The target is a universal stress protein from Flavobacteriales, or possibly one domain of it.

Target sequence: MTKTILIATDYSLESLNILKKVLKEKEASEDQNQYNILLVSGYEPGDSIRDLLFNTKNTIFNKIRPQEFCDAYGIIRNKYPHLINKIICDIFTGSFQRTFNNYVKAENIEEAYYSPAIKSKGKGKFDIAPYIKKCKDLQVQEIKVEMPERLPERGRLAEIFVEV

Starting binder: MSEDDEDDEEYERVKRRMLRRIRRLKEEARRSSGEERARTLLLLRAAIRKFHDYVVGYIRPEV

Co-folded model of the target and the binder:
Amino acid sequence: MTKTILIATDYSLESLNILKKVLKEKEASEDQNQYNILLVSGYEPGDSIRDLLFNTKNTIFNKIRPQEFCDAYGIIRNKYPHLINKIICDIFTGSFQRTFNNYVKAENIEEAYYSPAIKSKGKGKFDIAPYIKKCKDLQVQEIKVEMPERLPERGRLAEIFVEV
Amino acid sequence: MSEDDEDDEEYERVKRRMLRRIRRLKEEARRSSGEERARTLLLLRAAIRKFHDYVVGYIRPEV
Repeated sequence: MTKTILIATDYSLESLNILKKVLKEKEASEDQNQYNILLVSGYEPGDSIRDLLFNTKNTIFNKIRPQEFCDAYGIIRNKYPHLINKIICDIFTGSFQRTFNNYVKAENIEEAYYSPAIKSKGKGKFDIAPYIKKCKDLQVQEIKVEMPERLPERGRLAEIFVEV
Repeated sequence: MSEDDEDDEEYERVKRRMLRRIRRLKEEARRSSGEERARTLLLLRAAIRKFHDYVVGYIRPEV
């Protein structure tokens, strides 16, 4: 059976520690499920006429989702091919709980995971955890992730994901 | 009035305001010509995009 789960992210490499921990727990539980994984970040794009006319979806993703993030979840996908059906990146742009609830229903999201250690930083970025917590009919879990004191800036992904 | 009711009321009020703007821009475009119509049609396209984004509330990359 395939289930859809949401992982809150700010598209940092560190936020993928949420996904790693969730997948380790799912693997250990020995359930028979495969997972559609939605990596979701809050971002409010500009709403000027110029922004509305010229900001494409790809333009927005290029601003907030670095290639290193995509490479990193590709490594995670390759480690858990029996558990992962697909990984999709989304940006929540709404301002209201109702809009988030509609997204959860439309995508048939059953479980959502977030960590208070992951803080959205940058222009237009915002944390979606409050929306997750207020969403009814959603199984919500706070994931405790440890943030290394020395954060990787660039370079070798293997140094972060050695135990993935 | 509960917090959920206030959120729903605000959501619907903003939605109605966006629809009214779209209707006004459609009417204005129909009454105008030349450069004025071209500008009005750009504003209309932006207003429709804003309304769509408001209702959908998320962005997914295209293939």

All structures and binding effects described here are computed predictions and should not be taken as experimental findings.

## Variant 1: L42F

L42F in the binder is expected to lower affinity for the target. L42, on the binder's second helix, rests against the target's L53, whereas with phenylalanine there is no reliable model of the complex. The ring may be too bulky for this spot, but there are no new contacts to check that against. The starting design remains the incumbent.

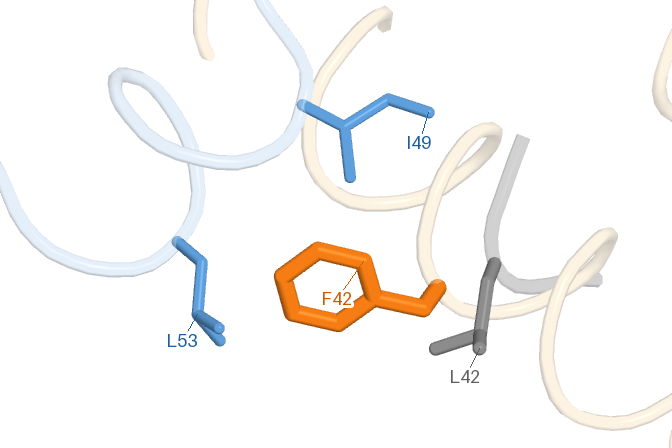
L42F beside the target's I49 and L53, with the old side chain gray, the new one orange and target residues blue. Only one of the repeated predictions is pictured each time, with dashes for its possible hydrogen bonds; the discussion ignores those that don't recur across predictions.

## Variant 2: Y54D/I59P

Against the incumbent, Y54D/I59P is predicted to bind more strongly. On the second helix, binder position 54 gives up packing on the target's F96 and makes a backbone hydrogen bond to T99. In the binder's tail, I59 lay against the target's K57 and T93 and paired with the backbone of I91; proline, which has no amide hydrogen to donate, only grazes the surface.

The binder shifts, losing hydrogen bonds from its R49 and G57. In exchange, its Y11 bonds to the target's N102, its V14 meets F96, and its D53 backbone bonds to T93. The gain probably comes from this reseating, though neither change can be credited alone. Both are carried forward.

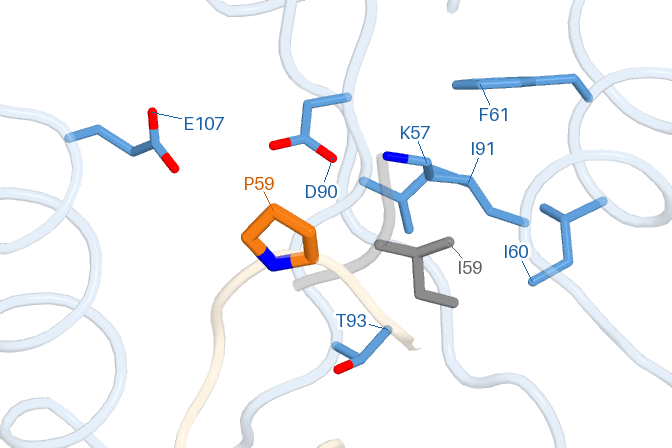
I59P with the target's K57, I60, F61, D90, I91, T93 and E107.

## Variant 3: D54F/Y58E

With D54F/Y58E, the modelled binder is likely looser than the incumbent. The binder's F54 keeps the backbone bond to the target's T99 and returns a ring to F96. In the tail, Y58 packed against the target's Y103 and A106, while glutamate, despite a backbone bond to T93, sits near the acidic D90 and E107. Charge repulsion is a plausible cost, but the contacts just gained by the binder's Y11, V14 and D53 also disappear, so either change could be responsible.

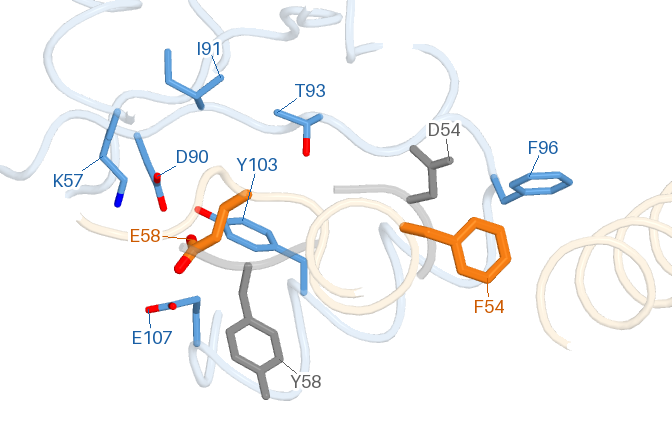
Y58E and D54F with the target's K57, D90, I91, T93, F96, Y103 and E107.

## Variant 4: V55F

V55F is expected to reduce affinity. The binder's V55, near the end of the second helix, just brushes the target's T99 and N102. Phenylalanine reaches F96, but the binder moves. Despite fresh contacts elsewhere, its Y11 loses the hydrogen bond to the target's N102 and its K50 loses a salt bridge to D47. The ring seems to find a partner at the expense of the overall fit.

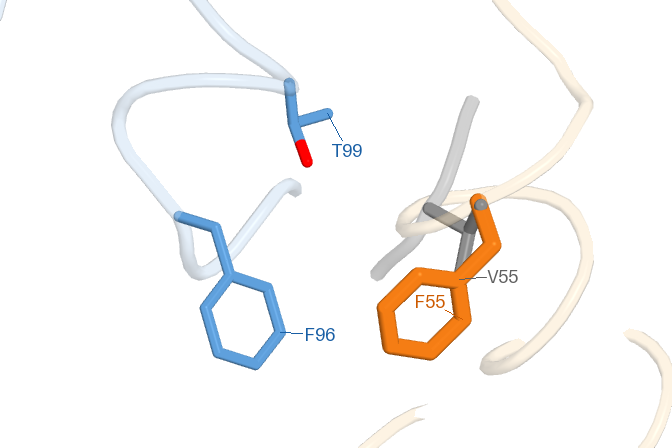
V55F near the target's F96 and T99.

## Variant 5: Y11V/D53Q

Y11V/D53Q comes out far weaker than the incumbent in the prediction. Y11, on the binder's first helix, lies against the target's F96 and R98 and hydrogen-bonds to N102. The binder's D53 sits on T93, with backbone bonds to that residue and G94. The variant yields no dependable binding pose. Valine has neither tyrosine's reach nor its hydroxyl, and glutamine is longer than aspartate and uncharged, so either could have unseated the binder.

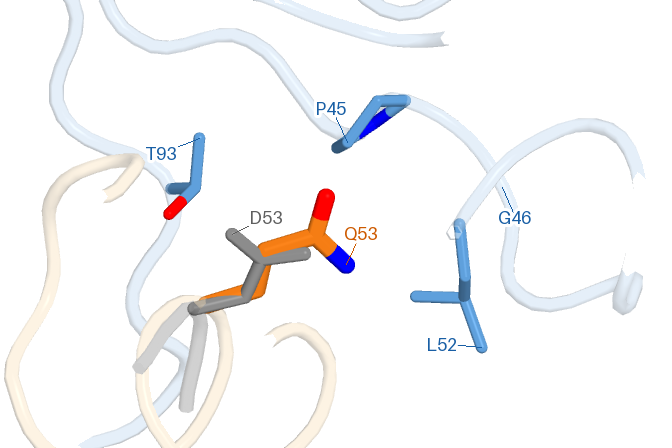
D53Q with the target's P45, G46, L52 and T93.

## Variant 6: V55I

The modelled V55I binder is likely tighter than the incumbent. Where the binder's valine made only glancing contact with the target's T99 and N102, the isoleucine backbone hydrogen-bonds to N102. Isoleucine retains valine's branch at the beta carbon and adds a single carbon, perhaps enough to settle the helix end without the displacement seen with phenylalanine. V55I joins the incumbent.

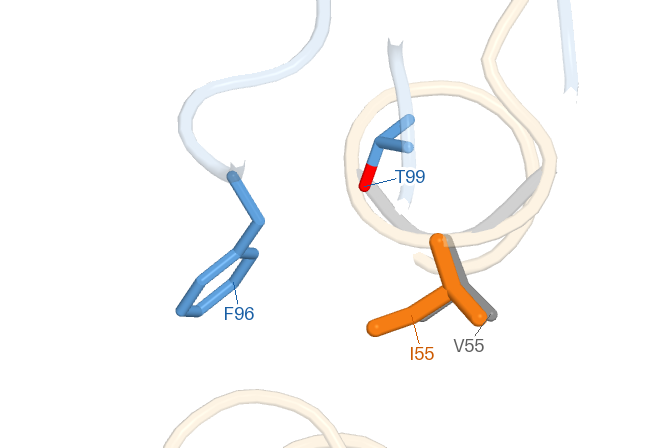
V55I near the target's F96 and T99.

## Variant 7: V56L/E62N

V56L/E62N is expected to raise affinity by a large margin. Binder position 56, at the end of the second helix, only skims the target's T99 and N102 with either side chain. The visible difference is in the tail, where E62 hardly engaged the target and N62 makes backbone hydrogen bonds to T56 and N58.

The binder's P59 now rests on the target's D90, and its R60 lies against L52 and bonds to the D51 backbone. Meanwhile, binder D53 loses its bond to G94, and binder Y58 leaves Y103. A better anchored tail is the natural reading, although the two changes are not separated. Both are carried forward.

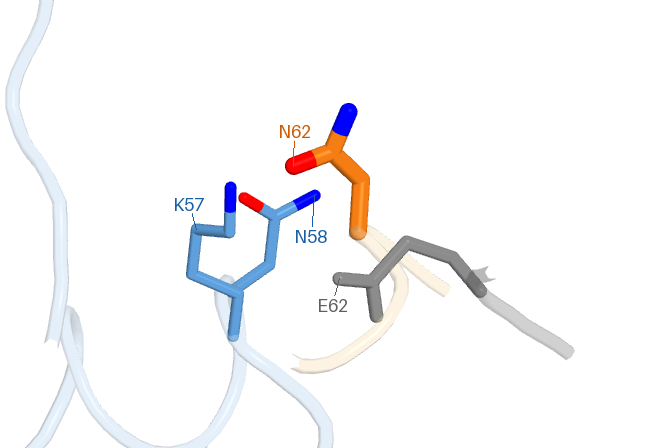
E62N by the target's K57 and N58, with the old binder laid onto the new pose.

## Variant 8: L42I/V63D

L42I/V63D is predicted to be about equivalent to the incumbent. The binder's L42 packs on the target's I49 and L53, which isoleucine touches only lightly. At the binder's last position, aspartate turns a marginal contact into a hydrogen bond with the target's N58, while binder R60 comes away from L52. These differences may cancel or may each be small. Neither change is kept.

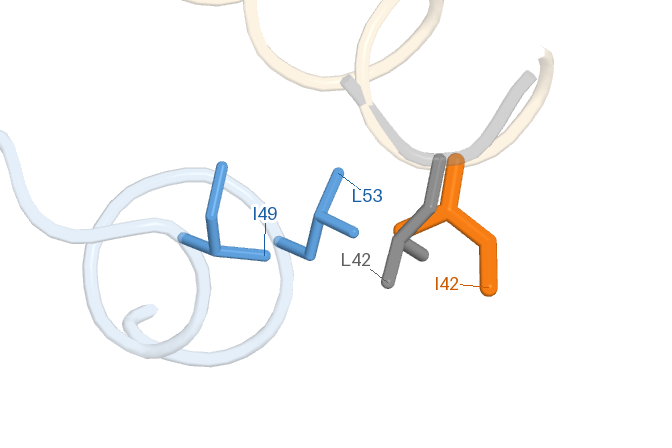
L42I beside the target's I49 and L53.

## Variant 9: N62H

With N62H, the modelled binder is likely much looser than the incumbent. Histidine leans on the target's K57, and the backbone bonds that binder position 62 made to T56 and N58 are gone. The binder's R60 also lets go of the target's D51 and L52, and new bonds from its R49 evidently do not compensate. Since the bonds lost at position 62 belong to the main chain, asparagine probably acts indirectly, allowing a tail conformation that neither histidine nor the earlier glutamate supports.

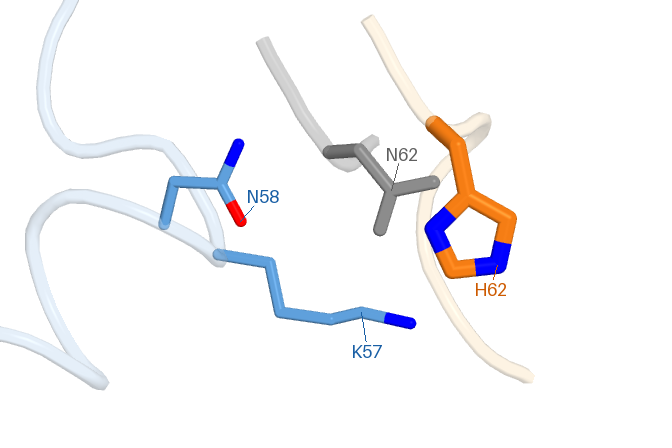
N62H by the target's K57 and N58.

## Variant 10: V14Q/V63D

V14Q/V63D is expected to leave affinity intact. On the binder's first helix, glutamine packs against the target's F96 as valine did, presumably using its methylene groups. The binder's D63 again hydrogen-bonds to the target's N58, with no net benefit, perhaps because water competes well at an exposed chain end. The incumbent stays.

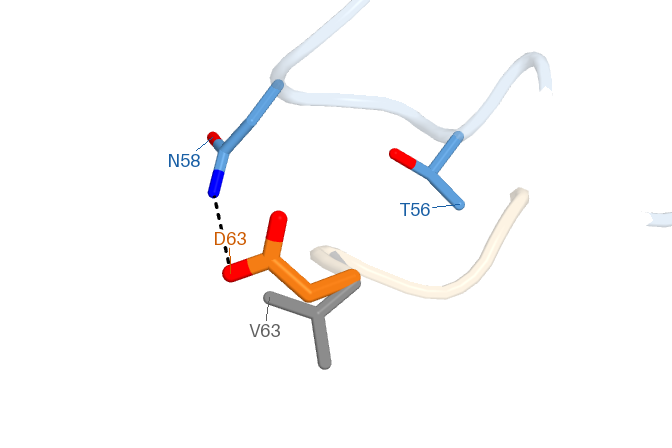
V63D near the target's T56 and N58.

## Variant 11: R24E/L42I

Predicted binding for R24E/L42I is about equal to the incumbent's. Position 24, on the binder's first helix, has no lasting target contact with either charge. The binder's I42 again sits more lightly than leucine on the target's I49 and L53. A second neutral result with a different companion change suggests that either aliphatic side chain will serve here.

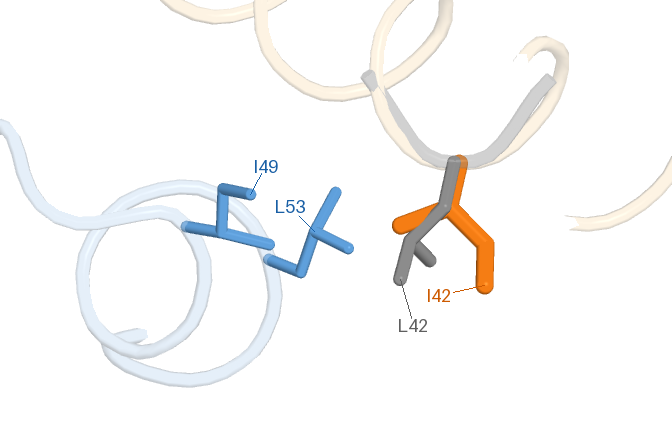
L42I with the target's I49 and L53.

## Variant 12: D53Y

The modelled D53Y binder is likely far looser than the incumbent. Like the binder's aspartate, tyrosine packs on the target's T93 and keeps a backbone bond to it. It also reaches P45 and L52 and hydrogen-bonds to the main chain of L52, N55 and G94.

Locally that looks attractive, but the binder's D8 loses its salt bridge to the target's R98, its Y11 loses N102, and its A46 lifts off L53. The first helix finds other contacts, at the target's Q97 and K136. The large ring appears to pry both helices from their better positions.

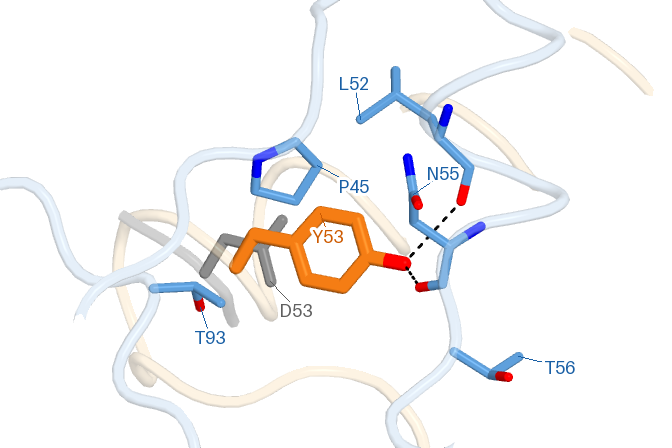
D53Y among the target's P45, L52, N55, T56 and T93.

## Variant 13: D4E

D4E is expected to leave affinity essentially unchanged. Near the start of the binder's first helix, aspartate grazes the target's K134, and the longer glutamate grazes K136 instead. The charges are complementary, but neither acid forms a firm salt bridge here, which may explain why length matters so little.

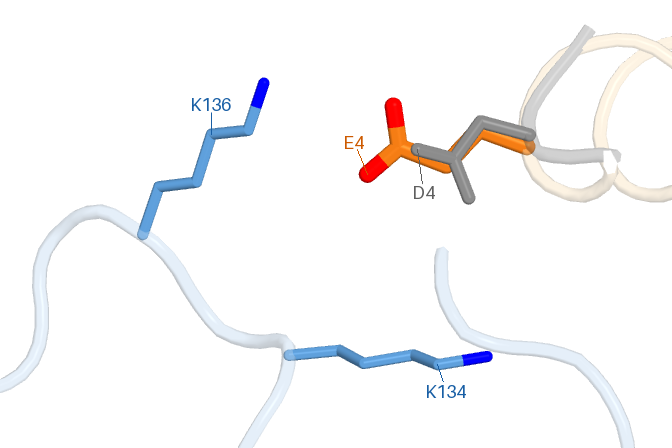
D4E near the target's K134 and K136.

## Variant 14: E6R

E6R and the incumbent are predicted to bind about equally. Position 6, on the binder's first helix, has no consistent contact with the target before or after, so the charge reversal is probably absorbed by solvent.

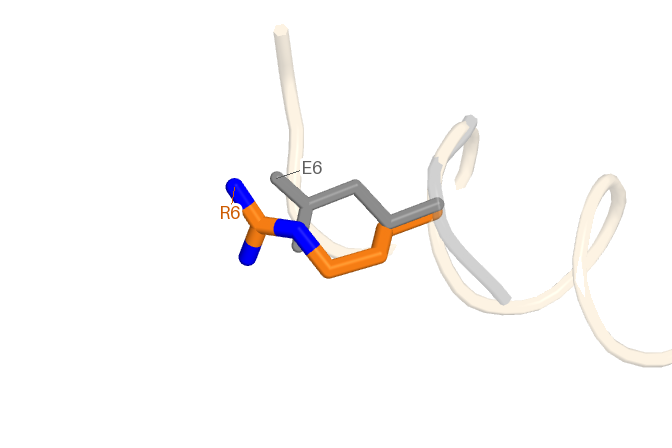
E6R, with no target residue close enough to be drawn.

## Variant 15: A47I/V63D

With A47I/V63D, the modelled binder is likely on par with the incumbent. Position 47, on the binder's second helix, stays clear of the target even as isoleucine, and D63 repeats its hydrogen bond to the target's N58. The binder's D7 gains a bond to the target's Q97 backbone while its R45 leaves L53, an apparently even trade.

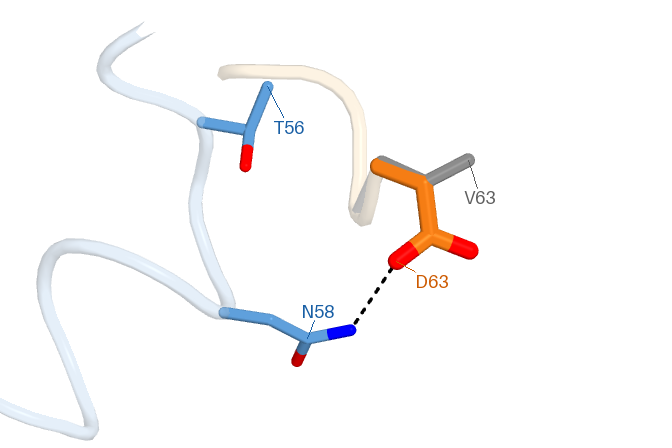
V63D beside the target's T56 and N58.

## Variant 16: I55Q/L56N

I55Q/L56N is expected to lower affinity sharply. Both hydrophobic residues at the end of the binder's second helix become polar amides. Q55 loses the backbone bond to the target's N102, and N56 merely brushes T99. Farther away, the binder's R60 loses the target's P45 and D51, and its L42 leaves I49, although D7 and R49 gain hydrogen bonds. The hydrophobic pair may help hold the helix and tail in register, but their individual roles are unresolved.

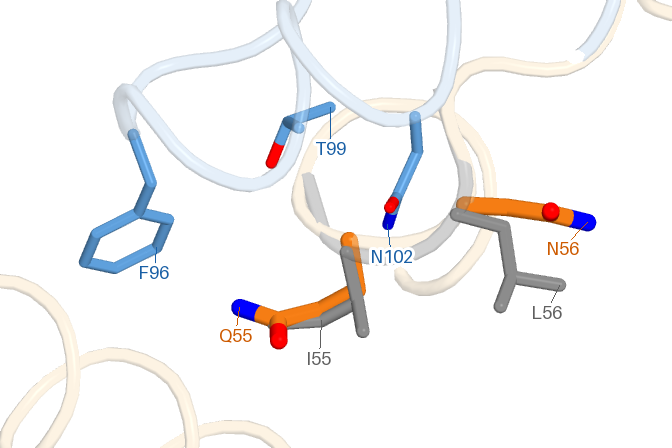
I55Q and L56N with the target's F96, T99 and N102.

## Variant 17: E12M/I55L

Set against the incumbent, E12M/I55L is predicted to be much weaker. On the binder's first helix, methionine cannot keep E12's salt bridge to the target's R98. The binder's L55 packs on F96, and its backbone bonds to T99 in place of N102. Binder Y11 also loses N102, and P59 leaves the target's D90, with a few new contacts elsewhere. This echoes V55F, suggesting that shape matters at position 55, but the missing salt bridge could equally explain the drop.

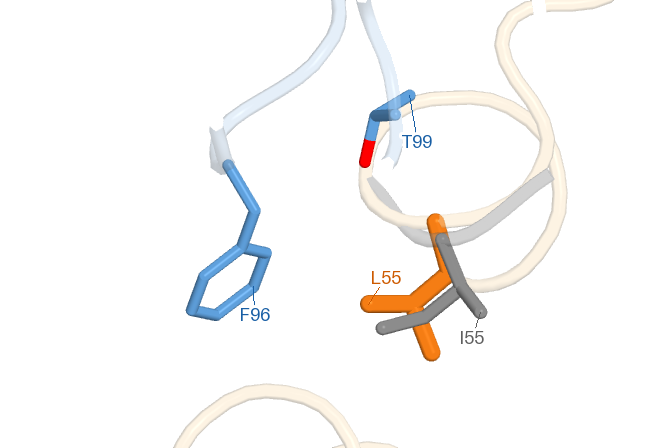
I55L near the target's F96 and T99.

## Variant 18: Y58L

The modelled Y58L binder is likely a match for the incumbent. Since the tail rearranged in variant 7, the binder's Y58 has had no steady target contact, and leucine finds none either. The ring seems dispensable in this pose, and the incumbent stays.

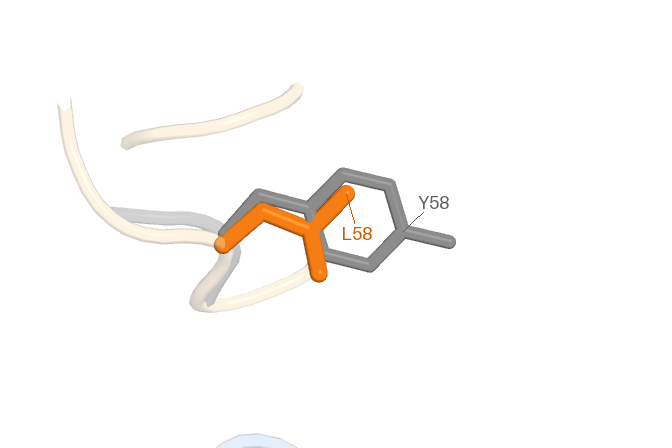
Y58L, with no target residue near enough to be drawn.

## The final design

The best design overall is variant 7, carrying Y54D/V55I/V56L/I59P/E62N. Its interface is modelled with confidence, and it is predicted to bind far more strongly than the starting design.

Final binder: MSEDDEDDEEYERVKRRMLRRIRRLKEEARRSSGEERARTLLLLRAAIRKFHDDILGYPRPNV

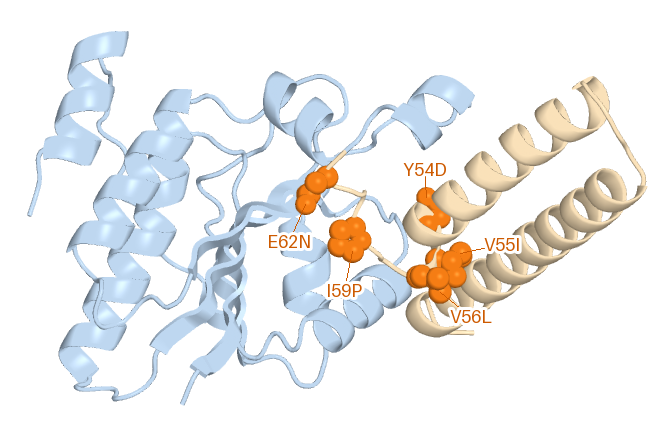
The whole final complex, with the target pale blue, the binder pale orange and side chains that differ from the start as orange spheres.

The predictions favor a binder that covers two hydrophobic areas of the target. Around F96, the first helix supplies Y11, which also bonds to N102, and V14, where glutamine is tolerated; the acidic D8 and E12 pair with the target's R98. Against the target's I49, L52 and L53, the second helix presents L43, A46 and leucine or isoleucine at position 42, while its K50 pairs with the target's D47.

Backbone hydrogen bonds supply much of the rest. The favored binder has compact aspartates at 53 and 54, by the target's T93 and T99, isoleucine at 55 by N102, and leucine at 56. In its tail, P59 rests on the target's D90, R60 reaches the D51 and N55 backbone, and asparagine at 62 holds on to T56 and N58.

The models argue against aromatic rings at binder positions 42, 53, 55 and 62, even where these add local contacts. Less certainly, since the changes came in pairs, they disfavor removing Y11 or E12, making 55 and 56 polar, or placing an acid near the target's D90 and E107. The substitutions tried at binder positions 4, 6, 24, 47 and 63, and leucine at 58, make little predicted difference.